Student: An arginine on a loop of the target, an IstB-like ATP-binding domain-containing protein from Micromonospora, meets several side chains of this nanobody.

The target sequence is: MDIRNNDLGDLAREVMARHGIDPTTVPPRPAFNLADHLTEQAEATLAMLLPPRFRKADADLPQVREWVRRYLANPADCPGLLLLGPVGTGKSHAAFGALRRVVLESARRCRRMTYTVTSHPDFNAAMRPQPDDQHLRALADFQTVDLLVFDDLGAGKSSDWTEDTLYRLIDTRWANQLPTIATTNLDAQTLRDVVDERVVSRLSTSMQIGLKGTDRRRGVDQ

The starting nanobody is: QVQLVESGGGLVQAGGSLRLSCAASGFTFSSYDMHWYRQAPGKEREWVAAILAKDGSAHYADSVKGRFTISRDNAKNTVYLQMNSLKPEDTAVYYCNVNMITPSGTMLDYWGQGTQVTVSA

A model of the two together, with the target as the first chain:
């Protein structure tokens, strides 16, 4: 018997019948859908990548939703996103929510993208020289992913080395039109005082959103 | 460092066959899904086939089902695309692809340089 055509389905039915299995009681296998597969993988990756507190973060603010729309329309023409405000105003929720929305919607559209998250302290730790040069690979990854979230800018201990390395990161991403989402507890003036002026200059081309007083976690509008 | 190198492209008459190979290195090959994509001139890159690491299942775009077969050899770190009954509309650069999350939490996407397949009428 020649099985080169669609005879495999017929052969499978014959095998089930010979073994007393009614093919009509075996549920059909769900058809593979690439968008669903990529979305499932993106959800799993985000669950590993994001802190548990932010696994359900979303782009709730209208200005953040507008940034997400611009990114999805054309990443190369999308500015960075800079979220400023005091502790507890929802900056990290907005940053991780923007990332999550972009990644999941890209997956639903079957568009590949690369991404990661870090914080200023974690970045400084990752950039320490290592015997196997892992820090160089980490820097290259941060410099080249399509979307980077850089949380807590201005935190952590600085040295000439860490400031120069941060500038190399931000300048490379800016020059290559790769958007960065950054958060800071510092106002813009204080940020200029504690972070290399060259870094601030590159970030100034971002869409900037100042967050204040309404803490959604408390349910109180201030 | 992750590398993907496609080979086996060429010129073939309609109705003919080609077998593409993608040699992979720099990662634990057996742990990752492998994909083939293709891009015709002036068109967006389109998905062709995948072979999943979890269960070894093979999946195909509707346009190639029944004609193309994806397979992998984990001992050789190689994924294959057997292309039969080729049509002129199969003309494209074919890319193999893997995506992965690094131990440090970076989602990366790797592509080979591609191999040209040309199907003449």
């Amino acid at each position: 018997m020649d099985i080169r055509n669609n005879d495999l389905g017929d052969l499978a039915r014959e095998v089930m019948a010979r073994h007393g299995i009614d093919p009509t009681t075996v549920p059909p296998r769900p058809a593979f859908n690439l968008a669903d597969h990529l979305t499932e993988q993106a959800e799993a990756t985000l669950a590993m990548l994001l802190p548990p507190r932010f696994r359900k973060a979303d782009a709730d603010l209208p200005q953040v939703r507008e940034w997400v729309r611009r990114y999805l329309a054309n990443p190369a023409d999308c500015p960075g996103l800079l979220l400023l405000g005091p502790v507890g105003t929802g900056k990290s929720h907005a940053a991780f929510g923007a990332l999550r929305r972009v990644v999941l919607e890209s997956a639903r559209r079957c568009r590949r993208m690369t991404y990661t998250v870090t914080s200023h302290p974690d970045f400084n730790a990752a950039m320490r020289p290592q015997p196997d040069d892992q820090h160089l690979r980490a820097l290259a990854d941060f410099q080249t992913v399509d979307l980077l979230v850089f949380d807590d800018l201005g935190a952590g201990k600085s040295s000439d080395w860490t400031e120069d390395t941060l500038y190399r990161l931000i300048d490379t991403r800016w020059a290559n039109q790769l958007p960065t989402i950054a958060t800071t507890n510092l106002d813009a003036q204080t940020l200029r005082d504690v972070v290399d002026e060259r870094v601030v200059s590159r970030l100034s081309t971002s869409m900037q959103i100042g967050l204040k007083g309404t803490d959604r976690r408390r349910g109180v509008d201030q | 460092q992750v590398q993907l190198v496609e080979s086996g492209g060429g010129l073939v008459q309609a109705g003919g066959s080609l077998r593409l190979s993608c040699a992979a290195s720099g990662f634990t090959f057996s742990s990752y899904d492998m994909h083939w994509y293709r891009q015709a001139p002036g068109k967006e890159r389109e998905w062709v086939a995948a072979i999943l690491a979890k269960d070894g299942s093979a999946h195909y775009a509707d346009s190639v089902k029944g004609r193309f077969t994806i397979s992998r050899d984990n001992a050789k770190n190689t994924v294959y695309l057997q292309m039969n009954s080729l049509k002129p509309e199969d003309t494209a650069v074919y890319y193999c692809n893997v995506n992965m999350i690094t131990p440090s939490g970076t989602m990366l996407d790797y592509w080979g340089q591609g191999t040209q397949v040309t199907v003449s009428a």

How do they fit together?

Tutor: That is target Arg112, numbering each chain sequentially rather than by an antibody scheme. Binder His35, Tyr37 and Asn97 hydrogen-bond to it. CDR3 also pairs with a target strand, while CDR1 and CDR2 meet a helix. All structures and binding outcomes here are computed predictions, not measurements.

Student: Is p.Leu52Phe in the binder better, worse or the same for binding?

Tutor: Worse than the start, by prediction. In CDR2, Leu52 rests against target His37. Phenylalanine also reaches target Phe32, but binder Asp33 loses its hydrogen bonds to target His37 and Gln41. The ring may crowd that polar contact.

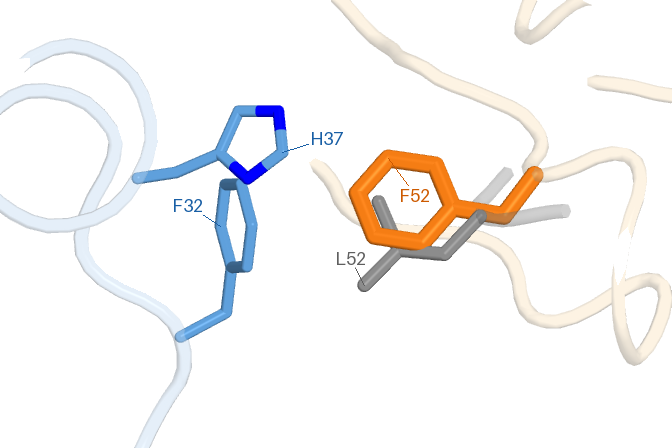
Substitution p.Leu52Phe, with the old side chain gray, the new one orange, and target Phe32 and His37 blue. Only one of the repeated predictions is pictured each time, with dashes for its possible hydrogen bonds; the text goes by what most predictions agree on, which may be fewer bonds.

Student: Does p.Asp109Trp raise, lower or preserve binding?

Tutor: It lowers predicted binding sharply. This CDR3 position still lies against target Arg112 and gains a hydrogen bond to the target's Met113 backbone, with extra packing nearby. However, binder His35 and Thr106 lose their hydrogen bonds to target Arg112 and Thr116, respectively, perhaps displaced by the bulky indole.

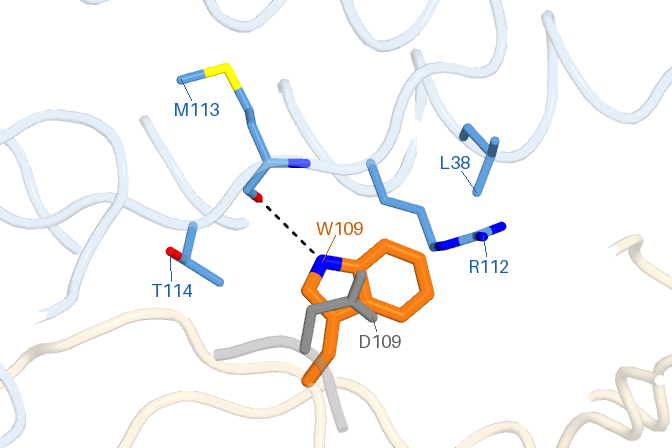
Substitution p.Asp109Trp with target Leu38, Arg112, Met113 and Thr114.

Student: Is p.Met107Leu a gain-of-affinity substitution?

Tutor: No, modelled affinity falls steeply. Either residue in CDR3 contacts target Thr45 and Tyr115 and pairs with the latter's backbone. Target Arg112 gains a salt bridge to binder Asp109 but loses its bond to binder His35. Branched leucine may fit less comfortably than flexible methionine.

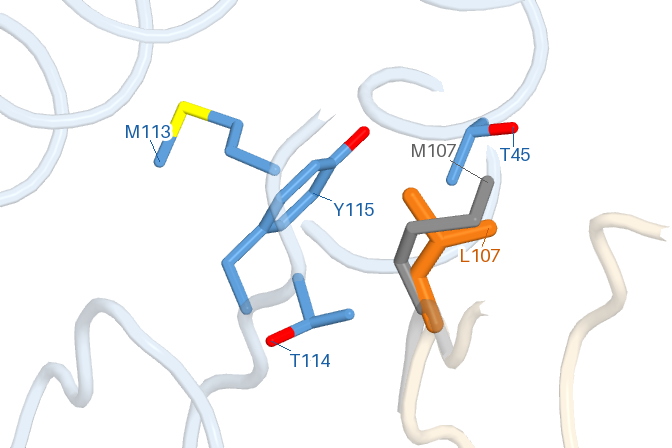
Substitution p.Met107Leu with target Thr45, Met113, Thr114 and Tyr115.

Student: Would p.Asp33Glu bind less well than the running best?

Tutor: No, it is expected to bind better, and becomes the running best. This CDR1 residue keeps its hydrogen bonds to target His37 and Gln41 and now also packs against His37, plausibly thanks to the extra methylene.

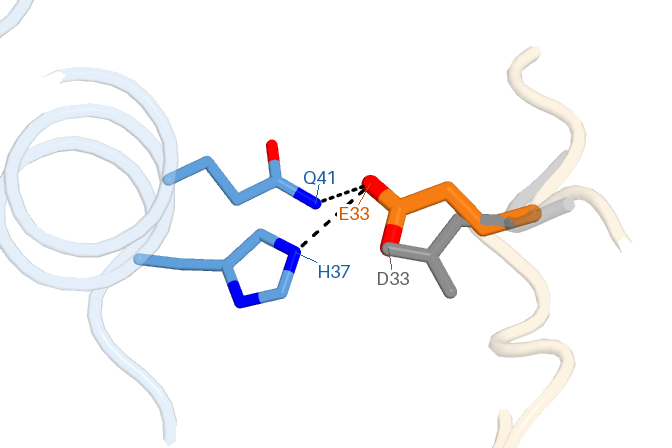
Substitution p.Asp33Glu with target His37 and Gln41.

Student: How would you describe the impact of p.Ile101Val?

Tutor: Negligible, the predictions suggest, so isoleucine stays. In the running best, this CDR3 residue touches target Thr45. Valine adds target Met48, while binder Trp111 loses contact with target Arg112, possibly an even trade.

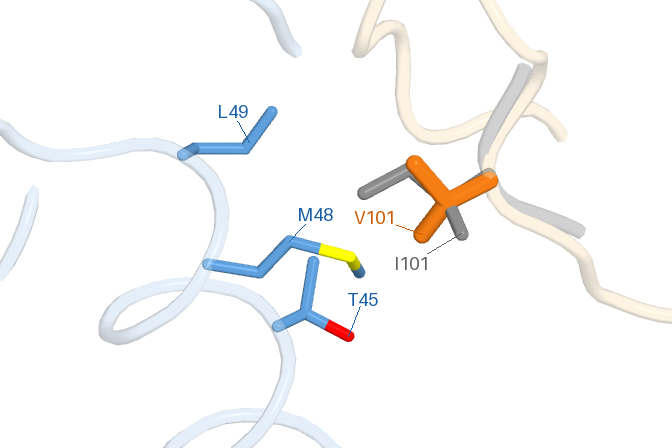
Substitution p.Ile101Val with target Thr45, Met48 and Leu49.

Student: Is p.Ile101Leu better, worse or the same as the running best?

Tutor: Better in the predictions, and it is carried forward. Leucine also spans target Thr45 and Met48, and the Trp111 contact again goes, but now binder Asp109 forms a salt bridge with target Arg112. That bridge or leucine's longer reach may distinguish it from valine.

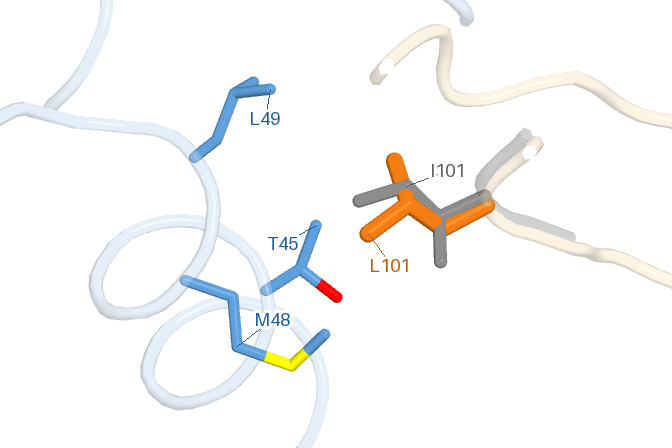
Substitution p.Ile101Leu with target Thr45, Met48 and Leu49.

Student: Does p.Gly56Tyr raise, lower or preserve binding?

Tutor: It preserves computed binding and is not kept. Neither residue makes a lasting target contact from this CDR2 position, so the ring seems to add nothing.

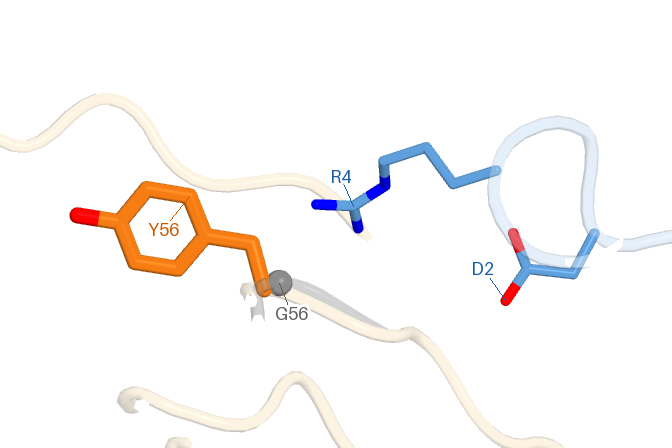
Substitution p.Gly56Tyr with target Asp2 and Arg4.

Student: Does p.His35Phe gain affinity?

Tutor: No, it reduces predicted affinity. In CDR1, His35 hydrogen-bonds to target Arg112. Phenylalanine, lacking ring nitrogens, only leans on it, and binder Asp109 loses its salt bridge too. Packing apparently cannot replace those polar contacts.

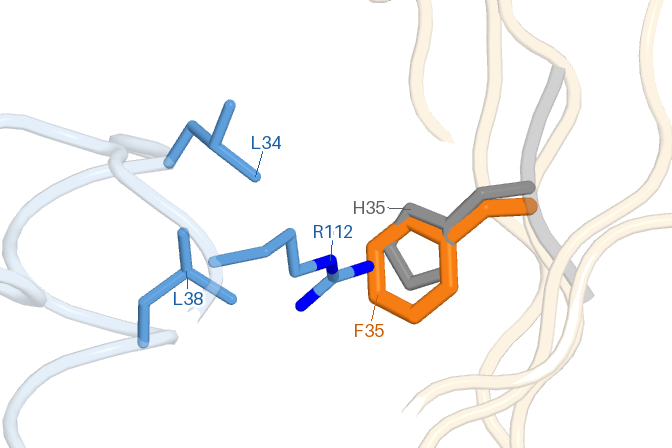
Substitution p.His35Phe with target Leu34, Leu38 and Arg112.

Student: Would the p.Asn97Tyr candidate bind less well?

Tutor: No, it is predicted to bind better, and becomes the running best. At the base of CDR3, tyrosine keeps asparagine's hydrogen bond to target Arg112 and adds packing, as suits an aromatic ring beside a flat cation. That seemingly outweighs binder Asn99 and Asp109 losing their contacts with the arginine, salt bridge included. Asp109 now touches target Thr114.

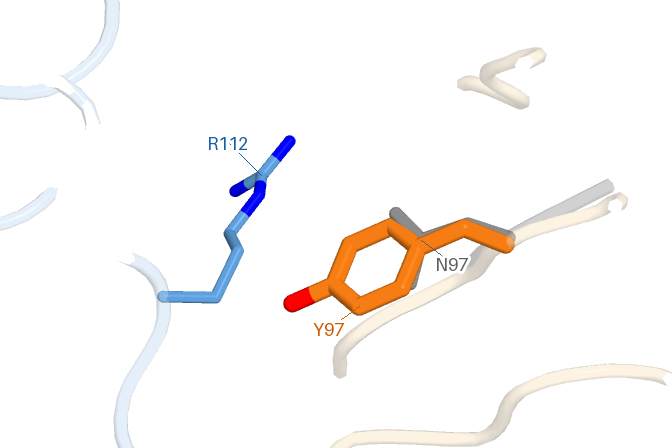
Substitution p.Asn97Tyr with target Arg112.

Student: What impact does p.Leu108Val have?

Tutor: Little is predicted, so leucine stays. Leu108 in CDR3 rests on target Asp141, whereas valine only grazes it and target Thr114. Binder Tyr97 also loses its hydrogen bond to target Arg112, without evident cost.

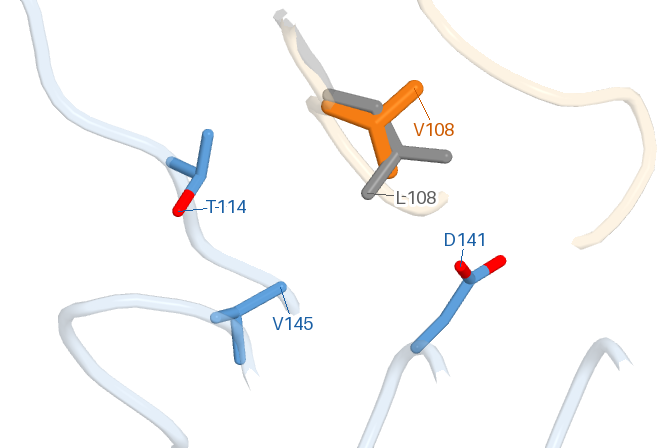
Substitution p.Leu108Val with target Thr114, Asp141 and Val145.

Student: Is p.His35Gln better, worse or the same?

Tutor: Far worse, by prediction. Glutamine hydrogen-bonds to target Arg112 as histidine does, so the contacts do not explain the drop. Given the phenylalanine result, this position may need both histidine's shape and its polarity.

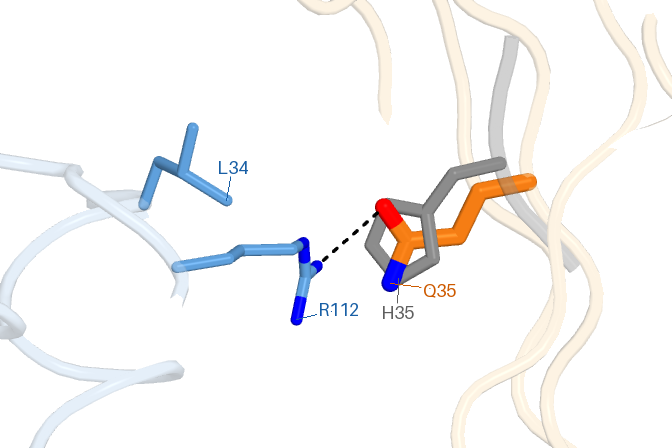
Substitution p.His35Gln with target Leu34 and Arg112.

Student: Does p.Tyr97Ile raise, lower or preserve binding?

Tutor: It lowers modelled binding. Isoleucine still presses on target Arg112, as binder Tyr37 now does, but position 97 loses its hydrogen bond. Since p.Leu108Val sheds that bond harmlessly, the missing ring may matter more.

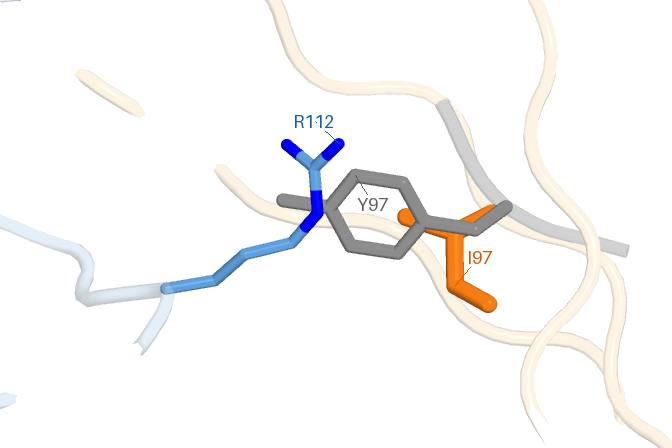
Substitution p.Tyr97Ile with target Arg112.

Student: Is p.Asp55Trp a gain-of-affinity substitution?

Tutor: No, predicted affinity drops greatly. Neither residue at this CDR2 position touches the target consistently, so the contacts leave the loss unexplained.

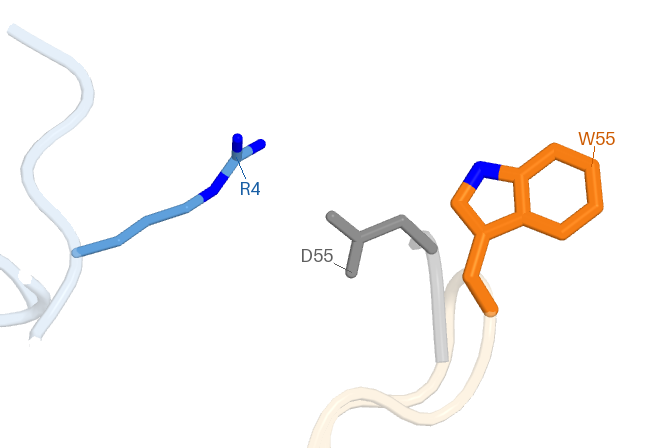
Substitution p.Asp55Trp with target Arg4.

Student: Would p.Met107Ile bind less well than the running best?

Tutor: Yes, it is expected to. Isoleucine retains methionine's contacts with target Thr45 and Tyr115, backbone pairing included, but the nanobody shifts position and its Leu101 leaves Thr45. As with leucine at 107, branching may be the difficulty.

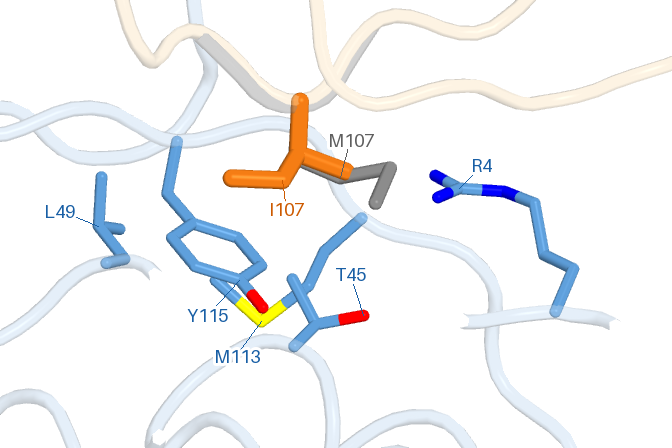
Substitution p.Met107Ile with target Arg4, Thr45, Leu49, Met113 and Tyr115.

Student: Which candidate is best overall?

Tutor: The one carrying p.Asp33Glu, p.Ile101Leu and p.Asn97Tyr. It is predicted to bind far better than the start, with a confidently modelled interface.

Its sequence is: QVQLVESGGGLVQAGGSLRLSCAASGFTFSSYEMHWYRQAPGKEREWVAAILAKDGSAHYADSVKGRFTISRDNAKNTVYLQMNSLKPEDTAVYYCYVNMLTPSGTMLDYWGQGTQVTVSA

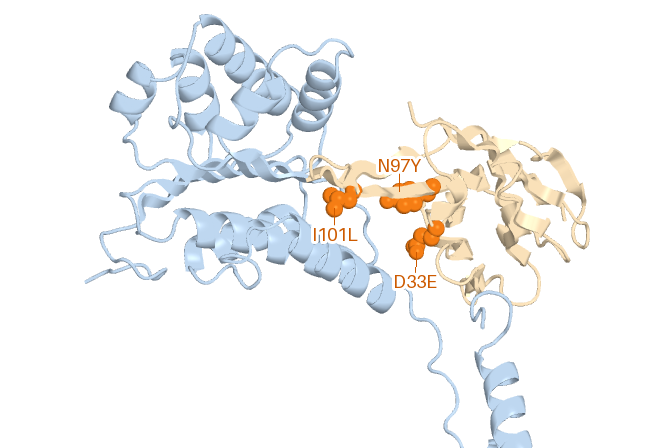
The final complex, with the target pale blue, the binder pale orange and the substituted side chains as orange spheres.

Student: What does this target want from a binder?

Tutor: The predictions favor surrounding target Arg112 with rings that can hydrogen-bond: binder His35, Tyr37 and Tyr97. Along the target helix, they favor glutamate at binder position 33 for His37 and Gln41, leucine at 52 for His37, and leucine at 101 for Thr45 and Met48.

On the strand, they prefer unbranched binder Met107 against target Tyr115. Binder Gly105 and Thr106 hold target Thr116, and binder Trp47 and His59 cover target Phe32, though these four positions and Tyr37 are untested.

They disfavor branching at binder position 107, replacing His35, and large aromatics at 52, 55 or 109. A new contact is best weighed against what it disturbs elsewhere.